Client: The target is an amino acid decarboxylase from Paenibacillus, possibly just one domain of it, and the binder is a nanobody.

The target sequence is MLDVNYKGDVAILDLRESVLRGEHPKQELMQFVSEAKQGTVIEIHLPHRAEPLVAALESLGISSIINQLEDNHFRLMCVKM

The starting nanobody is QVQLVESGGGLVQAGGSLRLSCAASGSVSSILVVGWYRQAPGKERELVAAILLSGGATYYADSVKGRFTISRDNAKNTVYLQMNSLKPEDTAVYYCAAQDYDGDYDYWGQGTQVTVSS

Here is the predicted structure of the unmutated complex.
Amino acid sequence: MLDVNYKGDVAILDLRESVLRGEHPKQELMQFVSEAKQGTVIEIHLPHRAEPLVAALESLGISSIINQLEDNHFRLMCVKM
Amino acid sequence: QVQLVESGGGLVQAGGSLRLSCAASGSVSSILVVGWYRQAPGKERELVAAILLSGGATYYADSVKGRFTISRDNAKNTVYLQMNSLKPEDTAVYYCAAQDYDGDYDYWGQGTQVTVSS
């Protein structure tokens, strides 16, 4: 189950530990993004550069940008359109 | 395709140490995370420790923090679990498992028995 924190219209998901734990966040994440209201800003924190996630979001018509913040800390930003 | 082979299990007295090894072969460049699971008879399988191969971030279950250390040698495609201060409750079959970039633990070793006698 995803732990989503909202700051205004920004949905913030920190998946760094759950990726290591194998809690299958990709399927739940794609469902969350699919169900999000248009205009929602989605901010996802990851322990690695998740290019496959970028491709999956693109298949939903959602462009995203990944920035590395620290060695094991990447941030993906996208907007539900 | 990835293959994982565990070694280093055995019988040890309480308070002792063992080092488990997980050797990976095949398409090893696709592996993102290697984890160690354990399963005691009649219990559900539990994740004990995991390591991110590209950056070295680690996870430990609360029951093993301070006693177990996971490490990697990327040149040898091998991940280690150093188990110190072993207790009878650590008795289980230990499995090495790997996640690819899709985030699923799809690759599993055969398991190695660890038995801790009192």
């Amino acid at each position: 189950m995803l732990d989503v924190n909202y700051k205004g219209d920004v949905a913030i998901l920190d998946l760094r530990e759950s990726v290591l734990r194998g809690e299958h966040p990709k399927q739940e994440l794609m469902q969350f993004v699919s169900e999000a209201k248009q205009g929602t800003v989605i901010e996802i924190h990851l322990p690695h550069r998740a290019e496959p996630l970028v491709a999956a979001l693109e298949s939903l018509g959602i462009s995203s940008i990944i920035n590395q913040l620290e060695d094991n800390h990447f941030r993906l930003m996208c907007v539900k359109m | 395709q990835v293959q994982l082979v565990e070694s280093g299990g055995g019988l040890v007295q309480a308070g002792g140490s063992l080092r488990l090894s997980c050797a990976a072969s095949g398409s090893v460049s696709s592996i993102l995370v290697v984890g160690w699971y354990r399963q005691a008879p009649g219990k559900e399988r539990e994740l004990v420790a995991a390591i991110l191969l590209s950056g070295g971030a680690t996870y430990y279950a609360d029951s093993v923090k301070g006693r177990f250390t996971i490490s990697r040698d990327n040149a040898k495609n091998t991940v280690y679990l150093q188990m110190n201060s072993l207790k009878p409750e650590d008795t289980a079959v230990y499995y090495c498992a790997a996640q690819d970039y899709d985030g699923d633990y799809d690759y599993w070793g055969q398991g190695t028995q660890v038995t801790v006698s009192s």

Where is the site?

Consultant: It spans the target's helix and loop residues from Leu15 to Leu29, a stretch from Leu46 to Pro52, and a patch around Asn72. Numbering is sequential along each chain, not by an antibody scheme. The structures are computed rather than measured, and every effect on binding is a judgment drawn from how a prediction model rates the interface.

Client: The first trial changes the nanobody at Gly55→Tyr in CDR2, plus Gln99→Asn and Tyr101→Ile in CDR3. What do the originals touch?

Consultant: Gly55's backbone hydrogen-bonds to target Asn72, Gln99 bonds to the backbone of target Val19, and Tyr101 rests against target His48. The variant is expected to be a weaker binder, and the model cannot place it reliably. The shorter Asn may not reach Val19, but no single change can be blamed. The start remains our working design.

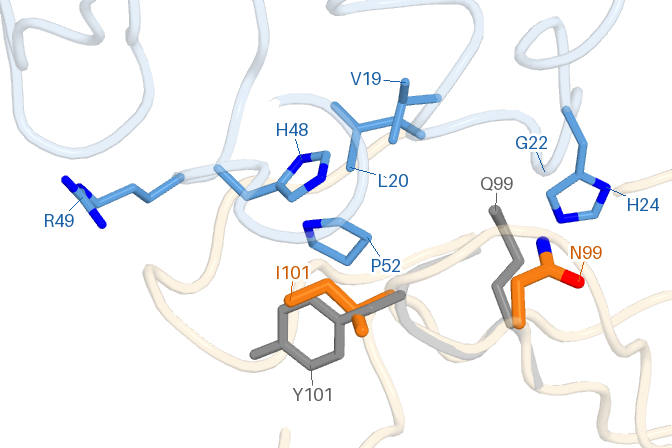
Gln99→Asn and Tyr101→Ile near target Val19 and His48, with old side chains gray, new ones orange and target residues blue. Each close-up shows one of several predicted models, with close polar atoms joined by dashes; a bond that most other predictions lack is treated as absent in the text.

Client: What about Val33→Phe in CDR1?

Consultant: Val33 makes a hydrophobic contact with target Leu20. Phe is expected to give a weaker binder, with no dependable placement. Its ring may be too bulky and rigid for this spot, so Val stays.

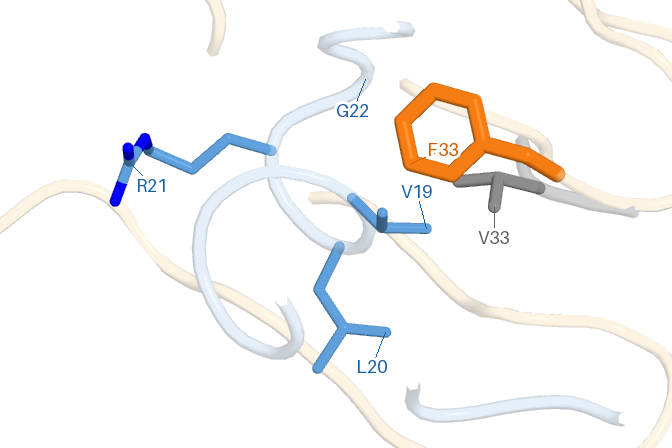
Val33→Phe beside target Val19, Leu20, Arg21 and Gly22.

Client: And Ile51→Phe, Ala57→Gly and Tyr59→Arg together in CDR2?

Consultant: On the target, Ile51 grazes Leu20, Ala57 meets Asn72, and Tyr59 lies across Glu17, Leu20 and Arg21. We expect a weaker binder and keep none of them. Its position is uncertain. Replacing Tyr's broad ring with a positive charge near Arg21 could hurt, though the other changes may contribute.

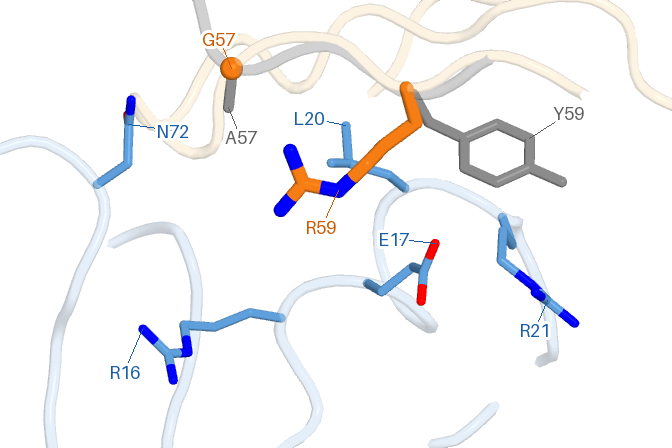
Tyr59→Arg and Ala57→Gly, laid onto the earlier design's pose, near target Glu17, Leu20, Arg21 and Asn72.

Client: How does Gly55→Phe do alone?

Consultant: This is the glycine whose backbone bonds to target Asn72. The change is expected to make a weaker binder and is dropped. No clear binding arrangement emerges; perhaps the loop needs glycine's backbone freedom, or lies too close to the target for a ring.

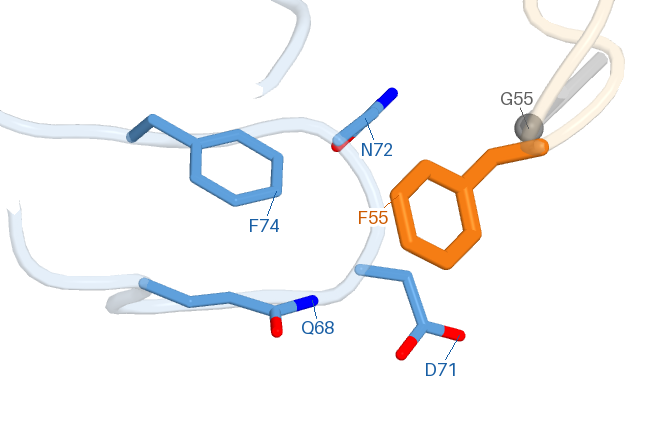
Gly55→Phe near target Gln68, Asp71, Asn72 and Phe74.

Client: What happens with Asp104→Phe in CDR3?

Consultant: Asp104 hydrogen-bonds to target His24. A weaker binder is expected, so the working design is unchanged. The model finds no settled fit, and a large side chain may be awkward at this point in the loop.

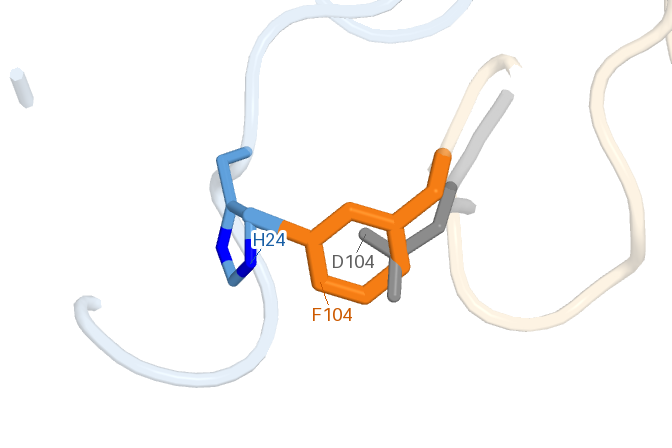
Asp104→Phe beside target His24.

Client: Suppose we make Tyr101→Ser?

Consultant: That removes the ring lying against target His48. The result is expected to be a stronger binder and becomes the working design. Ser101 only brushes target Lys26 and Pro52, but contacts appear elsewhere: nanobody Ala50 meets target Leu20, Gln99 bonds to that leucine's backbone, and Asp102 forms a backbone-to-backbone hydrogen bond with target Lys26. The smaller residue probably lets CDR3 settle differently.

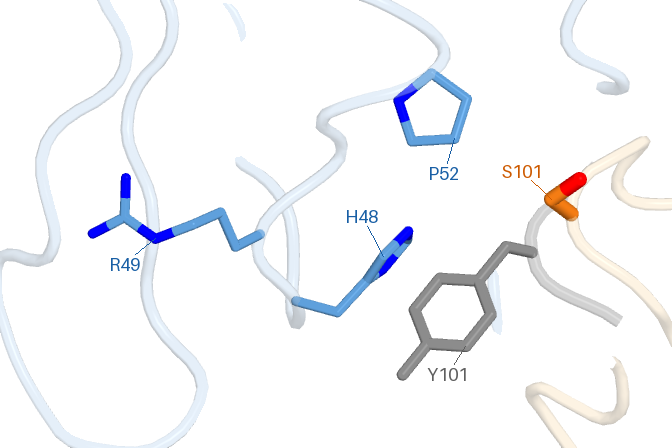
Tyr101→Ser near target His48, Arg49 and Pro52.

Client: And Ser101→Gly from there?

Consultant: Ser101 has just those light contacts with target Lys26 and Pro52. With Gly, the nanobody is expected to be a weaker binder, and its placement becomes doubtful. Having no side chain may leave the loop too flexible. Ser stays.

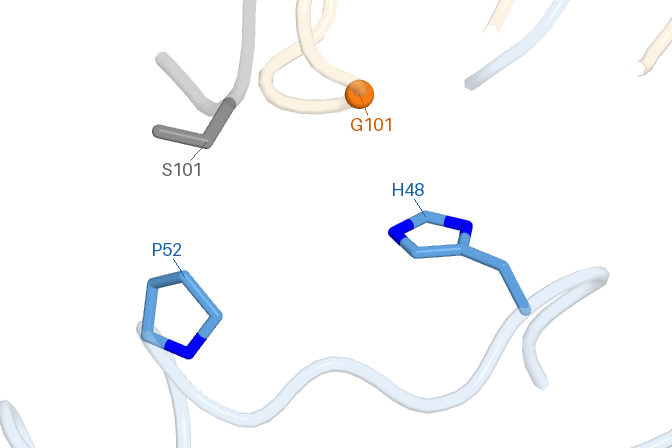
Ser101→Gly near target His48 and Pro52.

Client: What does Gly103→Lys do in the same loop?

Consultant: Gly103 skims target Gly22 and Pro25. The variant is expected to be a far weaker binder and is set aside. Without a trustworthy structure the cause is unclear, though a positive charge may be unwelcome near target Lys26 and the surrounding hydrophobic residues.

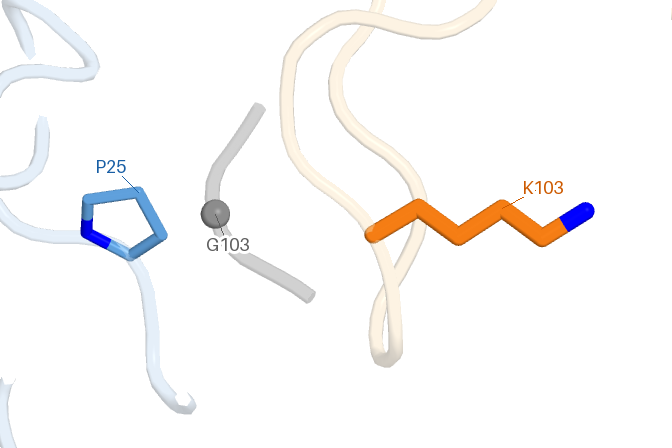
Gly103→Lys, laid onto the earlier design's pose, beside target Pro25.

Client: How about Asp104→Gly?

Consultant: In the working design, Asp104 sits against target Pro25. Here we expect a stronger binder, so Gly104 joins Ser101. It makes only glancing contact with target Gly22, which doesn't explain the gain. Glycine may let the loop turn more comfortably.

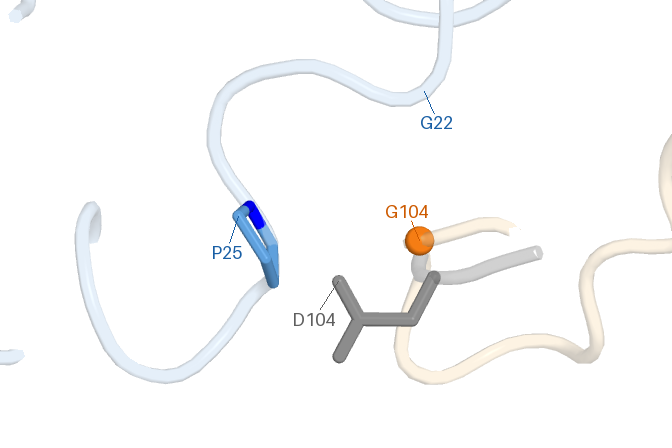
Asp104→Gly near target Gly22 and Pro25.

Client: What about Leu52→Ile in CDR2?

Consultant: Nanobody Leu52 nestles against target Pro47 and His48. Ile is expected to yield a far weaker binder, which the model cannot position with assurance. The two are similarly hydrophobic, so shape is the likely issue: Ile branches right beside the backbone. The change is dropped.

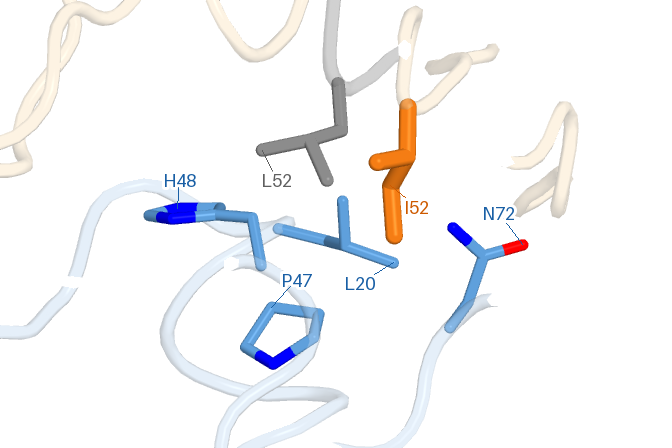
Leu52→Ile among target Leu20, Pro47, His48 and Asn72.

Client: And Tyr105→Glu in CDR3?

Consultant: Tyr105 hydrogen-bonds to the backbone of target Leu20 and covers Arg21 and Gly22. A far weaker binder is expected, with no reliable arrangement, and Tyr stays. Glu might seem suited to a nearby arginine, but it probably cannot replace a ring carrying a hydrogen-bond donor.

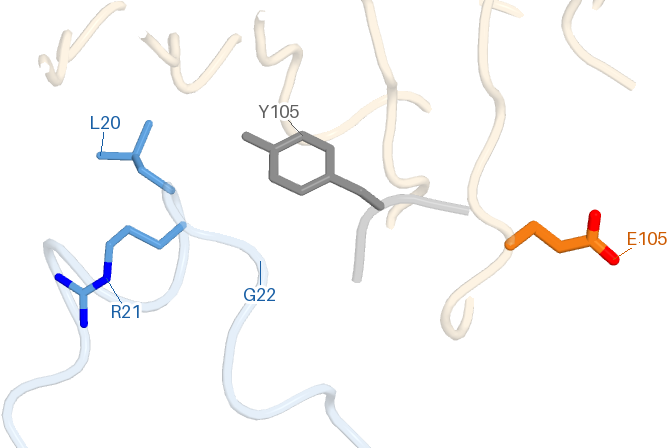
Tyr105→Glu, laid onto the earlier design's pose, near target Leu20, Arg21 and Gly22.

Client: How does Gly103→Val fare?

Consultant: Gly103 now just grazes target Pro25. This variant is expected to be a far weaker binder and isn't kept. Its placement is unresolved. Val's branching may strain the loop while offering too little reach to gain useful contact.

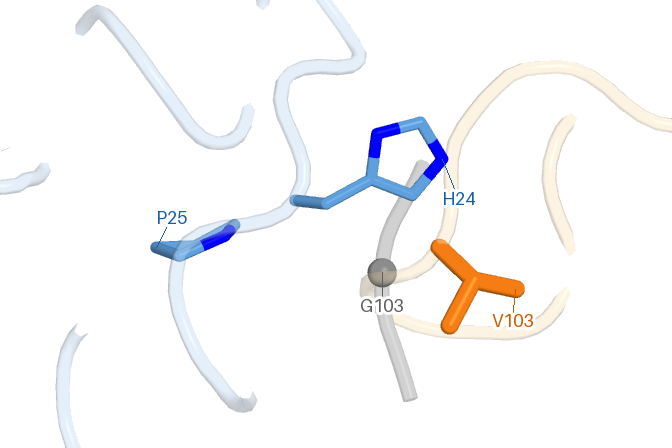
Gly103→Val beside target His24 and Pro25.

Client: What about Gly104→Lys?

Consultant: Gly104 lightly touches target Gly22. Lys is expected to make a weaker binder. It does lean against target His24, but nanobody Asp102 loses a salt bridge that it makes with target Lys26 in the working design. The new side chain may shift the loop or compete for Asp102, so Gly stays.

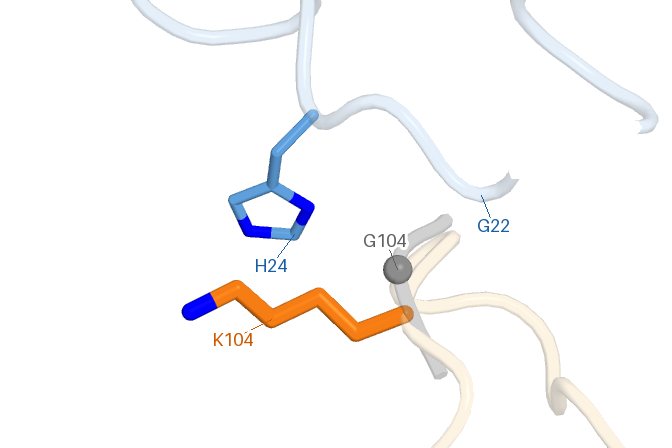
Gly104→Lys near target Gly22 and His24.

Client: Take Val33→Arg, Tyr105→Phe and Asp106→Arg together. What follows?

Consultant: Val33 contacts target Leu20, Tyr105 bonds to Leu20's backbone while covering Arg21 and Gly22, and Asp106 has no consistent contact. The combination is expected to be a weaker binder and is discarded.

Arg33 lies along target Leu20 to Gly22, bonding to the backbones of Leu20 and Arg21, while Arg106 bonds to Gly22's backbone. Nanobody Leu52 and Ala57 also reach Leu20. However, Phe105 has no lasting contact, Ala50 loses target Leu20, Tyr59 loses Glu17, and Gln99 loses its bond to Val19. The new contacts apparently don't repay the losses, though we can't separate the changes.

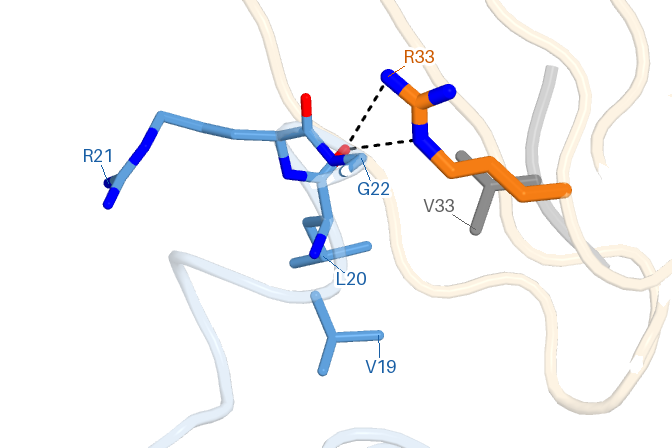
Val33→Arg beside target Val19, Leu20, Arg21 and Gly22.

Client: And Asp102→Asn?

Consultant: Asp102 holds target Lys26 through both a backbone hydrogen bond and the salt bridge. We expect a weaker binder, so Asp remains. Asn keeps the backbone bond but loses the salt bridge. Since the shapes are so similar, the negative charge is probably what matters.

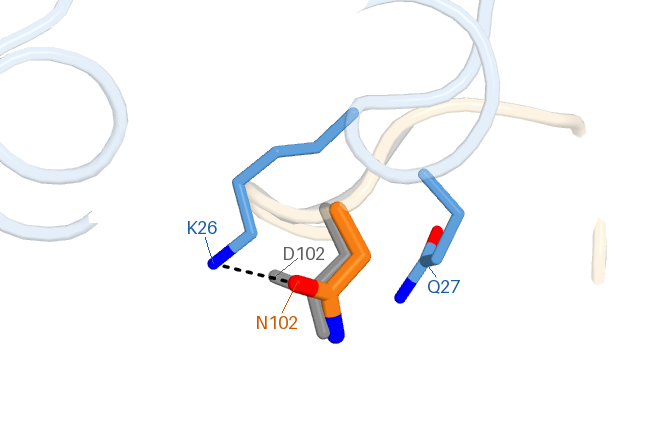
Asp102→Asn near target Lys26 and Gln27.

Client: What about Ser29→Ala, Leu52→Ser and Gly103→Trp, one in each CDR?

Consultant: Nanobody Ser29 has no regular contact, Leu52 rests on target Pro47 and His48, and Gly103 skims Pro25. This variant is expected to be a far stronger binder, and all three changes enter the working design.

Trp103 fits among target Leu15, Val19, Pro25, Lys26, Leu29, Leu46 and His48, and hydrogen-bonds to His48. Ser52 stays against target Pro47 and bonds to its backbone. Target Arg49 gains a bond from Ala29's backbone and contact with nanobody Leu32 and Ser54, the latter also bonding to its backbone. Tyr105 loses contact with target Arg21.

Trp plausibly fills a largely hydrophobic pocket that Lys is too polar and Val too short to use, while the small Ser may let CDR2 approach more closely. No trial isolates these changes, so the credit is shared.

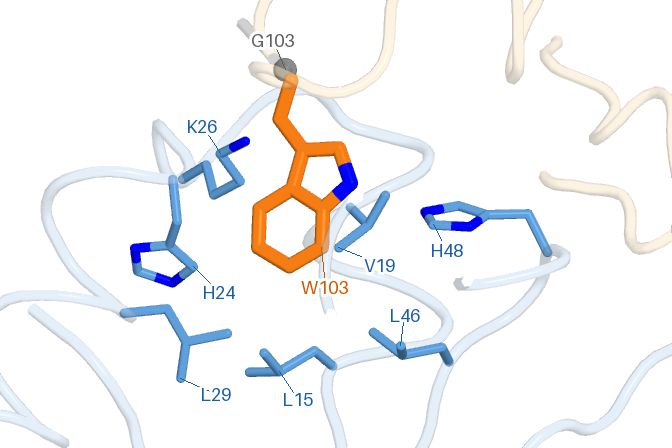
Gly103→Trp among target Leu15, Val19, Lys26, Leu29, Leu46 and His48.

Client: And Gly55→Glu on that design?

Consultant: Gly55 now lies lightly against target Pro47, Asp71, Asn72 and Phe74. Glu is expected to produce a far weaker binder, with no convincing placement, and is dropped. Repulsion from Asp71 could contribute, but uncharged Phe also fared poorly, suggesting a need for glycine's size or flexibility.

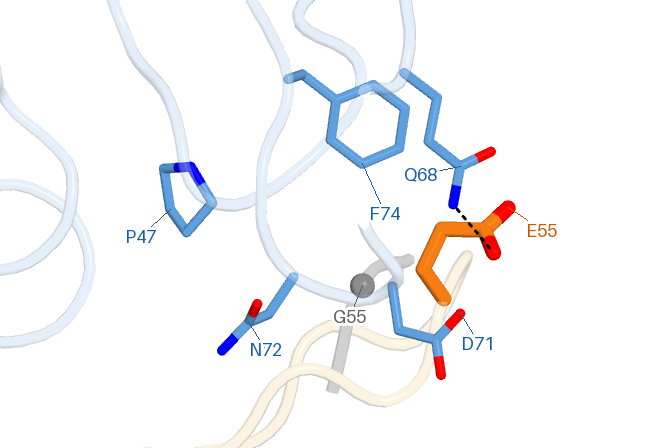
Gly55→Glu near target Pro47, Gln68, Asp71, Asn72 and Phe74.

Client: Which design comes out best overall?

Consultant: The one carrying Ser29→Ala, Leu52→Ser, Tyr101→Ser, Gly103→Trp and Asp104→Gly. It is expected to be a far stronger binder than the start, and its interface is predicted with confidence.

Its sequence is QVQLVESGGGLVQAGGSLRLSCAASGSVASILVVGWYRQAPGKERELVAAISLSGGATYYADSVKGRFTISRDNAKNTVYLQMNSLKPEDTAVYYCAAQDSDWGYDYWGQGTQVTVSS

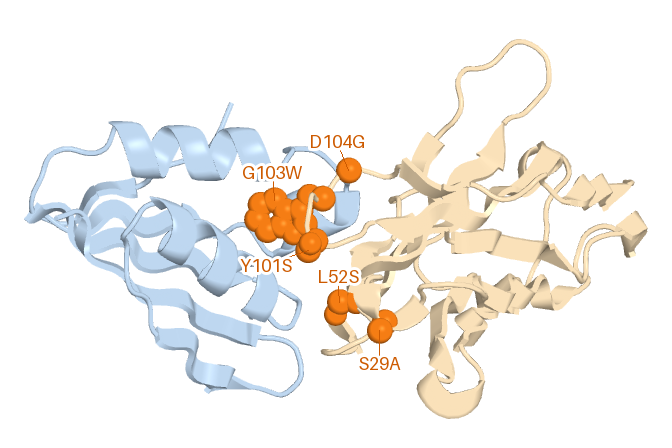
The whole final complex, with the target pale blue, the binder pale orange and side chains that differ from the start as orange spheres.

Client: So what does this target want from a binder?

Consultant: The predictions favor a CDR3 with Trp103 in the hydrophobic pocket beside target His48, a negative Asp102 against target Lys26, and small neighbors, Ser101 and Gly104. They also favor keeping Gln99 and Tyr105, whose side chains can donate hydrogen bonds to the target backbone at Val19 and Leu20.

Around target Leu20 and Arg21, the modelled interface uses the nanobody's compact Val33 and Ala50, framework Leu47 and aromatic Tyr59. Along target Pro47 to Arg49, it uses small polar Ser52 and Ser54, hydrophobic Leu32 and Ala57, and the backbone of Ala29. Ala29, Ser52 and Trp103 are supported only as a set.

On the nanobody, the predictions argue against replacing Gly55, and against Phe at 33, Ile at 52, Gly at 101, Lys or Val at 103, bulky side chains at 104, Glu at 105, and losing the charge at 102.